Mutating a minibinder against a DsrE/DsrF-like protein

The target was a DsrE/DsrF-like family protein from Halobacteriales.

Target sequence: MGLLDSLFKDGGTPTEDGTESDDGTTGGRAPTAEGGTGTKYAILMNAGPDDFAAAGNGFQYAIELDDAGYEVDVFLDGVATKWPAEFADDPGRPFSRNWTLIEQRDLLAGACGYCANAFDSQAACEASGVTLLSDSDEHAPAVAQLADEGYEILTI

Starting binder sequence: GLSPIQRELMKLAEEAGLSPQAKIYLYYWLMFMRVRSPREFVEVSWEQVEAFFNYLRKAGGPSEEEIRRIDAMRERVKELYDLIEEALQ

A model of the two together, with the target as the first chain:
Amino acid sequence: MGLLDSLFKDGGTPTEDGTESDDGTTGGRAPTAEGGTGTKYAILMNAGPDDFAAAGNGFQYAIELDDAGYEVDVFLDGVATKWPAEFADDPGRPFSRNWTLIEQRDLLAGACGYCANAFDSQAACEASGVTLLSDSDEHAPAVAQLADEGYEILTI
Amino acid sequence: GLSPIQRELMKLAEEAGLSPQAKIYLYYWLMFMRVRSPREFVEVSWEQVEAFFNYLRKAGGPSEEEIRRIDAMRERVKELYDLIEEALQ
């Protein structure tokens, strides 16, 4: 049994031939969810580059919730305000696909201005088109306001 | 559990002698890029696979010997990628 046969064992082959659709689309086809929900989610990312596994999971949760039809907003807080610079500097980082999808789907609501200033990330946020949600002396988002607006809040 | 393609890629990393940290990066890259089948591996595109190896060459300030091991693995992965890509045509 050759190497290729062993790799394709267990029905590891997708049903469609992907070679004809090499259109180069980076975002891919957005899933169509029937009968979306009224529930909306706020993903408060605190996990920064030193905890890439937690951060990767948080970005993945946002994509999965969006795929399922939930309204999803991602907020960069704390050391997670470093992520715009990190992805600009290292596009091959293990979860670069998730970051690209979040950007293309417009799921990123913005970054805390206080935290971005504290971690010297303001310029990178602005260069990446990431909205600073507050002045450098104010924390954002206002978590109680998110709760009042009906968000389910996930802190990562 | 790891899929057959994931096991093969992790095996190539072990055979090349990549550091424990590089193998952890590869594991998470496979998970986040959703490389779960040969077709999904090719659909990632070679450009993204190449970008990952470029990241490994920088991450944690690897020694010249570590870079040589990363490059050796890259070459074997390219051969595998091309073989799978051709088989899927």

Every gain, loss and unchanged result described here, like every structure, was estimated by computation rather than measured.

1. The first candidate carried S37T, in a binder loop where the serine had no lasting contact with the target. Predicted binding was essentially unchanged, and the starting design remained the baseline. The variant could not be placed on the target reliably, so the surroundings of the added methyl group were uncertain.

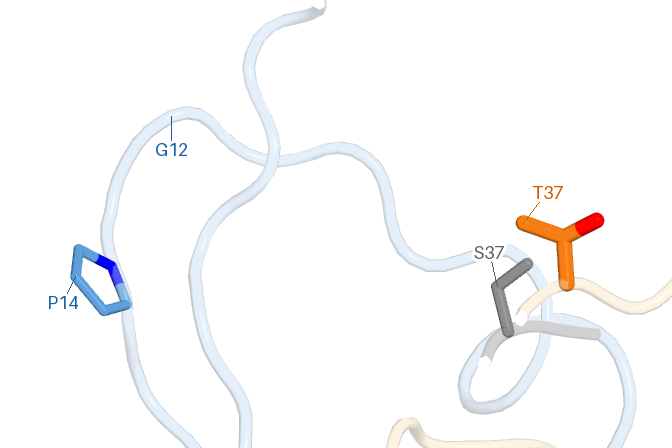
Binder mutation S37T, with the old side chain in gray, the new one in orange and target residues G12 and P14 in blue. The close-ups each come from a single predicted structure, whose polar contacts are dashed; the discussion ignores those that don't recur across predictions.

2. E43L replaced a glutamate in the binder's third helix that did not consistently reach the target. The candidate was level with the baseline by the score and was not kept. The leucine found no regular partner either, which probably explained why trading a charge for a hydrocarbon mattered so little.

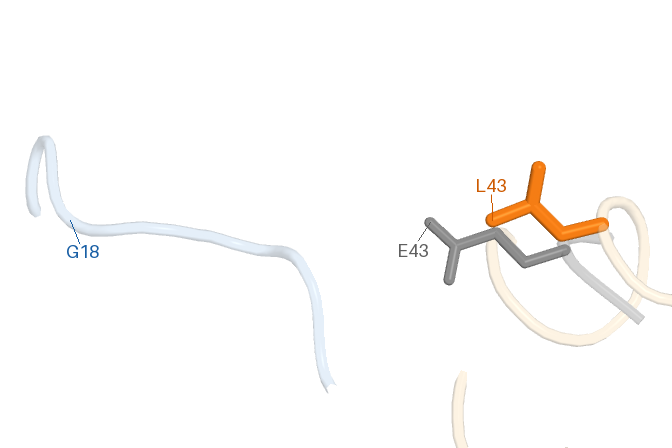
Binder mutation E43L, shown with target residue G18.

3. E8D+K58E altered two separate parts of the interface. Binder E8, in the first helix, lay against target L3 and L7, while K58, in the fourth, formed a salt bridge with target D90 and a hydrogen bond to the backbone of target D89. The pair underperformed in silico and gave no dependable structure. A glutamate facing D90 would probably turn attraction into repulsion, and the shorter aspartate might not reach the leucines, but the two effects could not be separated.

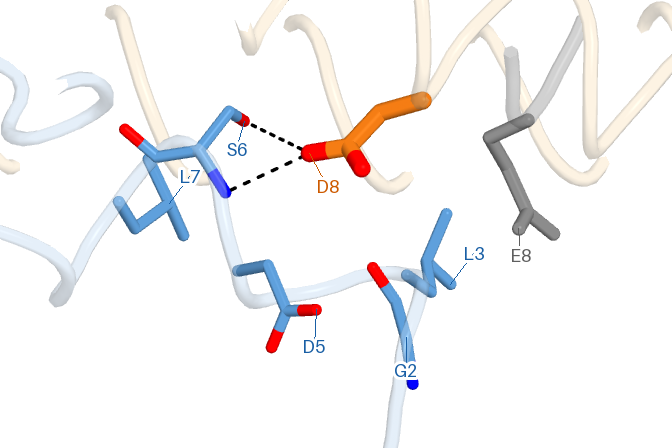
Binder mutation E8D, with target residues L3, D5, S6 and L7.

4. In M33Y+R39E, the methionine in the binder's second helix had rested on target R97, and the arginine in its third helix had only grazed target T13. There was neither a predicted gain nor a loss, and the baseline stood. Y33 met target P94 as well as R97, and E39 lay against target F8, so extra contact did not by itself make a better design.

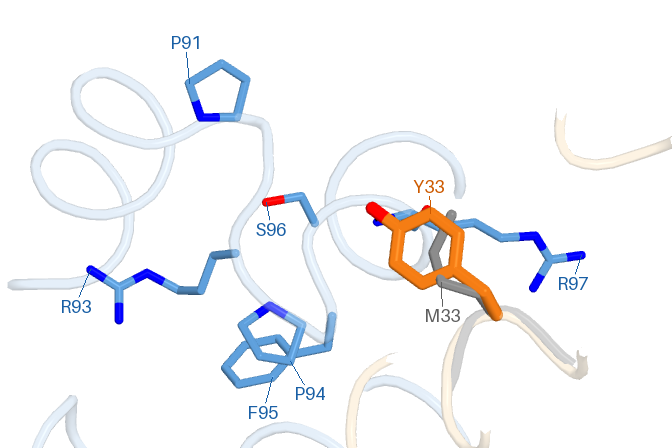
Binder mutation M33Y, with target residues including P94, F95 and R97.

5. Y25N+A51D changed a second-helix tyrosine that sat against target F52 and P94, and a fourth-helix alanine that brushed target G92. This candidate roughly matched the baseline in silico and was set aside. N25 only skimmed the tyrosine's former partners, and D51 stayed at the edge of G92. The ring thus seemed dispensable, unless the aspartate made up for its removal.

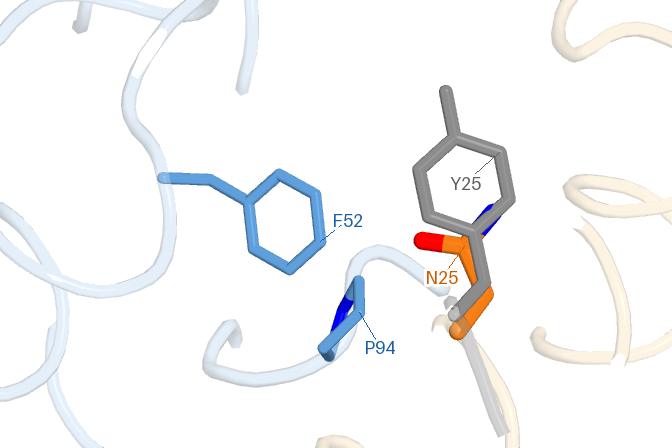
Binder mutation Y25N, with target residues F52 and P94.

6. Next came F32L+I84W. Binder F32, in the second helix, touched target G56, P94 and F95, and I84, in the fifth, touched target L7. The result was a poorer predicted binder, whose position on the target was uncertain. Leucine may have given up some of the ring's contact without offering anything in return, or tryptophan may have been too bulky beside L7.

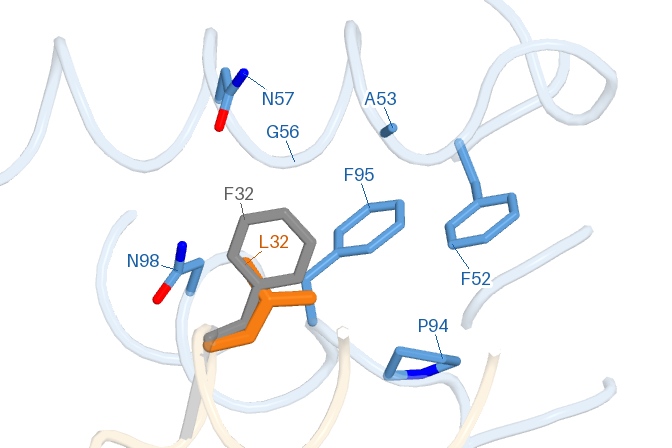
Binder mutation F32L overlaid on the baseline pose, with target residues including G56, P94 and F95.

7. E8K+S37L reversed the charge of the binder glutamate beside target L3 and L7, and made the unengaged loop serine hydrophobic. Together the mutations were expected to hurt binding. No trustworthy model of the complex emerged. Both candidates that replaced E8 had now lost ground, which hinted that glutamate suited the position, although each carried a second mutation that could have been responsible.

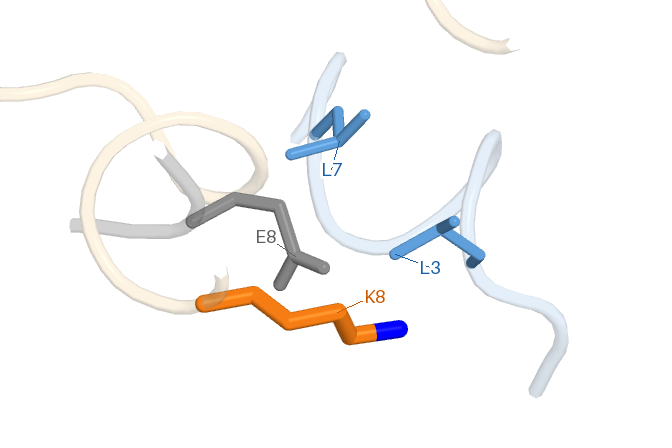
Binder mutation E8K overlaid on the baseline pose, with target residues L3 and L7.

8. F32L+P38F again put leucine in place of the ring facing target G56, P94 and F95, and also replaced a third-helix proline that nestled against target L7 and F8. It was inferior to the baseline by the score, and its contacts could not be assigned. The recurrence of F32L cast suspicion on the leucine, but exchanging a compact, rigid proline for a large aromatic could also have disturbed the start of its helix.

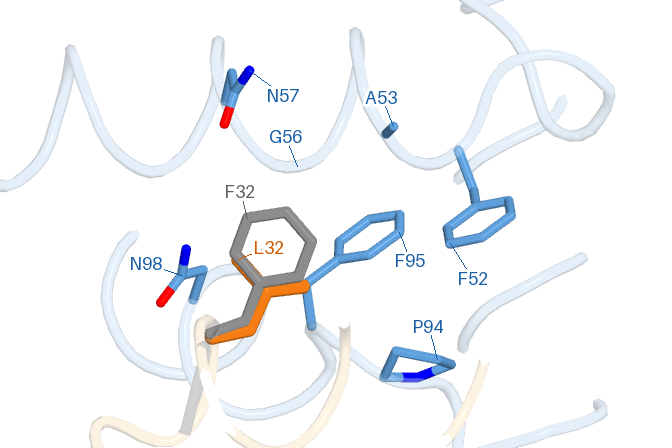
Binder mutation F32L superimposed on the baseline pose, with target residues including G56, P94, F95 and N98.

9. S37N+F52T involved two binder residues with little direct role at the interface: S37 had no persistent partner, and the binder's own F52, in the fourth helix, only just reached target G92. The outcome was a predicted loss, without a reliable bound structure. The old contacts did not explain it, though a small, beta-branched threonine might have supported the binder's fold less well than phenylalanine.

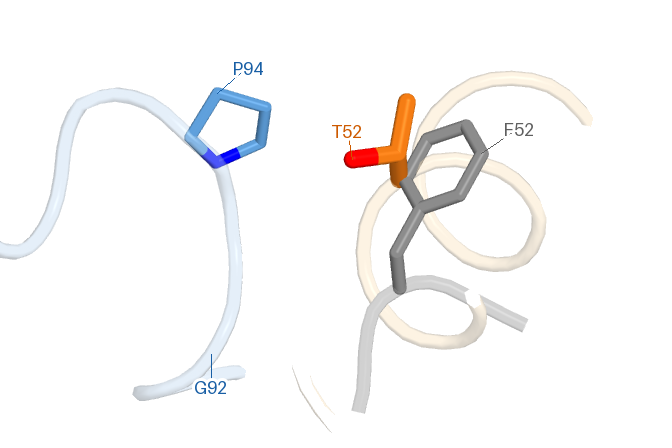
Binder mutation F52T, with target residues G92 and P94.

10. F32W+L88H enlarged the binder ring next to target G56, P94 and F95, and swapped a fifth-helix leucine lying on target F8 for histidine. The candidate underperformed in silico, and its binding geometry was unresolved. The indole may have fitted poorly, or the more polar histidine may have been a worse neighbor for F8.

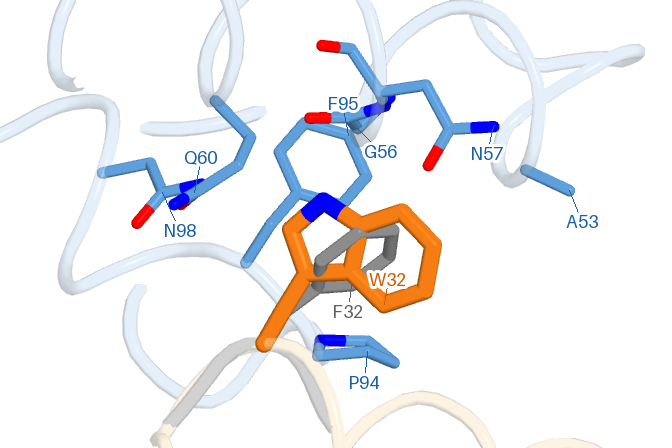
Binder mutation F32W overlaid on the baseline pose, with target residues including G56, Q60, P94 and F95.

11. Y28H was a single mutation in the binder's second helix, where the tyrosine leaned on target F52 and A53. It made a poorer predicted binder, leaving the starting design as the baseline. Although the new contacts were uncertain, the loss belonged to this position alone. The smaller, more polar imidazole probably covered that nonpolar patch less well.

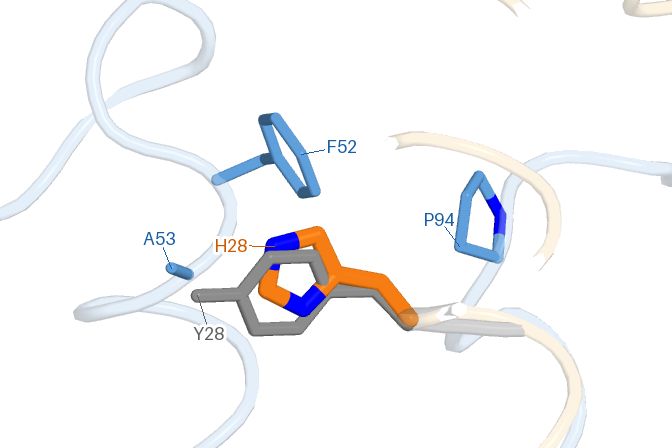
Binder mutation Y28H overlaid on the baseline pose, with target residues F52, A53 and P94.

12. F32D put a short acidic side chain in place of the binder phenylalanine that contacted target G56, P94 and F95. It produced a large predicted gain and became the baseline. D32 hydrogen-bonded to the backbone of target F95, S96, R97 and N98, while fitting against F95 and R97. Here the target passed from a loop into a helix, and the first turn of a helix has free backbone NH groups and a partial positive charge. The carboxylate most likely capped that turn, which phenylalanine, leucine and tryptophan could not do. Elsewhere, binder R34 gained a hydrogen bond to target N98, and binder Y55 lost contact with target G92.

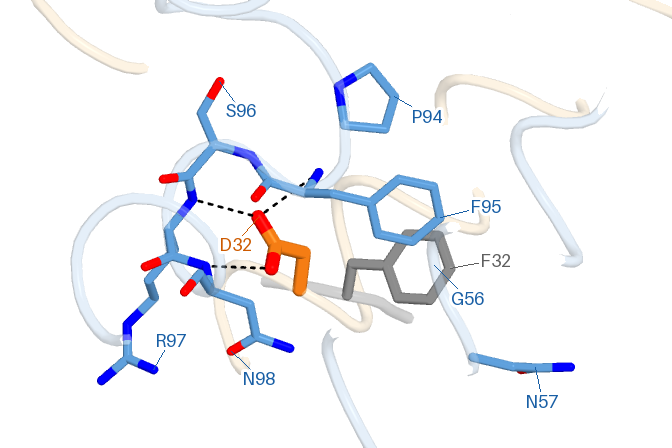
Binder mutation F32D, with target residues including F95, S96, R97 and N98.

13. D32L+L88Y replaced the aspartate bonded to the target backbone from F95 to N98, along with the binder leucine beside target F8. Against the new baseline, it was far inferior by the score. No convincing pose was found. Leucine is close to aspartate in shape, but its side chain cannot accept hydrogen bonds, so loss of the cap was the likeliest cause, with the tyrosine's share unknown.

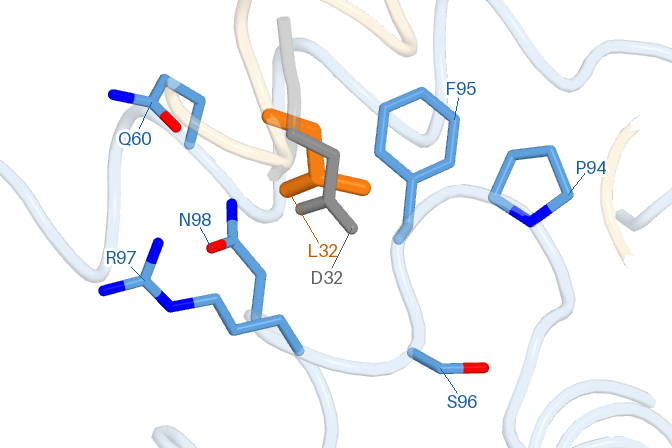
Binder mutation D32L, with target residues Q60 and P94 through N98.

14. D32K changed only that aspartate, reversing the charge presented to the target backbone at F95 to N98. The predicted loss was large, and the complex could not be modelled with confidence. Lysine cannot accept hydrogen bonds from backbone NH groups through its side chain, and its charge would probably be unwelcome at the start of a helix and beside target R97.

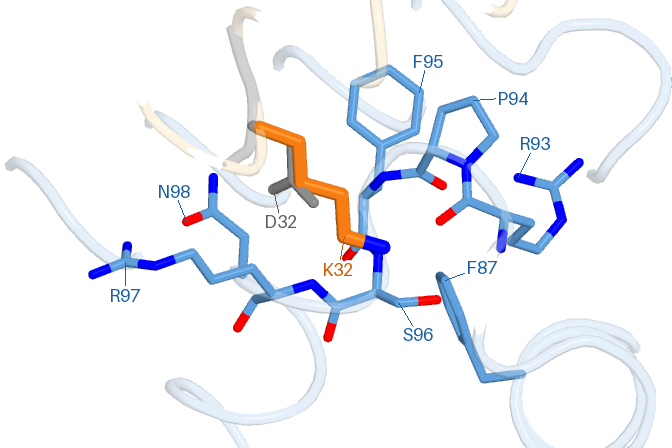
Binder mutation D32K overlaid on the baseline pose, with target residues F87 and R93 through N98.

15. M33Q+L80F exchanged the binder methionine resting on target R97 and a fifth-helix leucine in marginal contact with target L3 and L7. The candidate outperformed the baseline in silico, and both mutations were carried forward. Q33 stayed against R97, while F80 made fuller contact with L3 and L7. Binder A87 also came to touch target F8, and binder E8 lost target L7. The larger ring plausibly filled space beside the target's hydrophobic N-terminal helix, and glutamine may have suited the charged arginine, but neither mutation was tested alone.

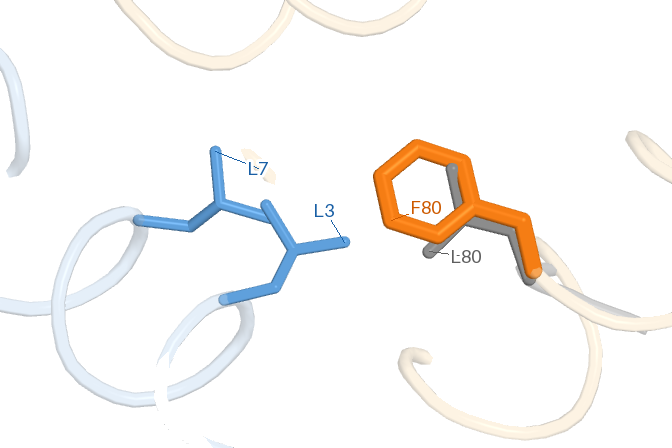
Binder mutation L80F, with target residues L3 and L7.

16. E40D+A51L shortened a third-helix glutamate with no stable target partner and enlarged the binder alanine at the fringe of target G92. This was a better predicted binder and became the baseline in turn. D40 still had no regular contact, and L51 only brushed target P91 and G92, so the contacts did not account for the gain. A subtle effect on the binder's own helices was possible.

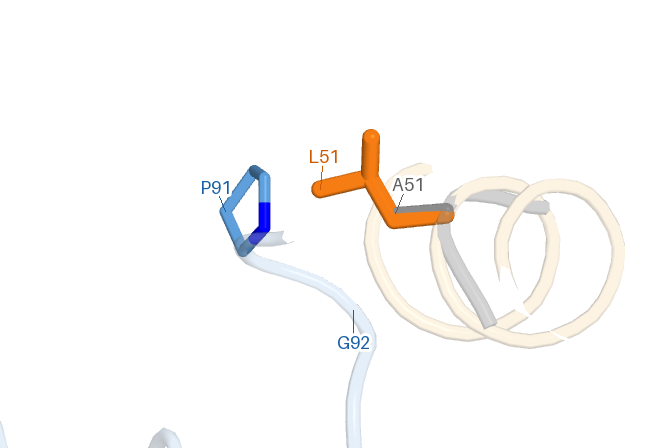
Binder mutation A51L, with target residues P91 and G92.

17. D32Y+P38F introduced aromatics in place of the binder aspartate bonded to target F95 through N98 and the proline against target L7 and F8. The combination was expected to hurt binding severely and was not kept. The binder shifted on the target. Y32 hydrogen-bonded to target N57 and lay against Q60 and F95, while F38 found no consistent partner. Binder Y55 regained target G92, but binder I5 and E8 parted from target L7 and L3, respectively, and binder R34 lost its bond to target N98. The new contacts apparently could not offset losing both the cap and part of the hold on the N-terminal helix.

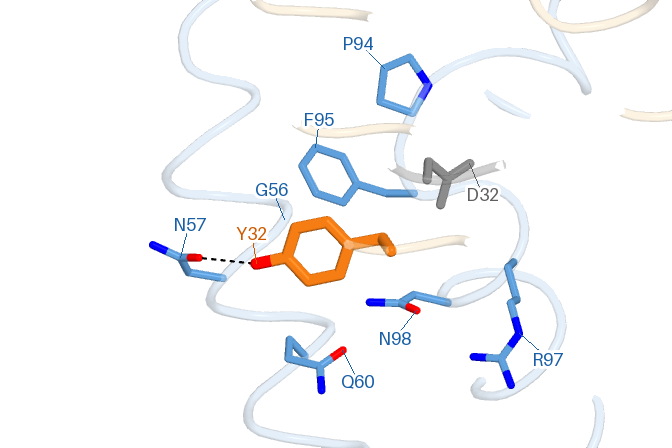
Binder mutation D32Y, with target residues including N57, Q60 and F95.

The best design overall was candidate 16, which carried F32D+M33Q+E40D+A51L+L80F and was a far better predicted binder than the starting design.

Final binder sequence: GLSPIQRELMKLAEEAGLSPQAKIYLYYWLMDQRVRSPRDFVEVSWEQVELFFNYLRKAGGPSEEEIRRIDAMRERVKEFYDLIEEALQ

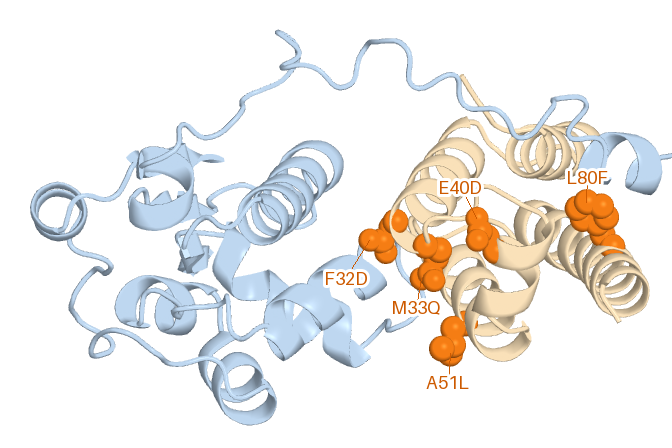
The whole final complex, with the target in pale blue, the binder in pale orange and the side chains that differ from the start as orange spheres.

Above all, the predictions favored aspartate at binder position 32, where a short carboxylate could accept hydrogen bonds from the target backbone at F95 to N98. Phenylalanine and lysine were far poorer there, as were candidates that replaced the aspartate with leucine or tyrosine. Around that anchor, the final model placed binder Q33 and R34 against target R97, with R34 also bonded to N98. Nonpolar and aromatic side chains at binder I24, Y25, Y28 and W29 covered target F52, A53, P94 and F95. Tyrosine was preferred to histidine at 28, whereas position 25 appeared more forgiving. Binder Y55 lay along the target's D90 to P94 loop, where the positive charge of binder K58 paired with D90.

At the target's N-terminal L3, L4, L7 and F8, the predictions favored a mostly hydrophobic surface, supplied by binder I5, P38, F80, L83, A87 and L88, with E8 alongside. Q33 with F80, and D40 with L51, were supported only as pairs. The clearest things to avoid were removing D32 and putting histidine at 28. Replacing binder E8, reversing the charge of K58, and introducing P38F, F52T, I84W, L88H or L88Y also went with predicted losses, though always in the company of another mutation.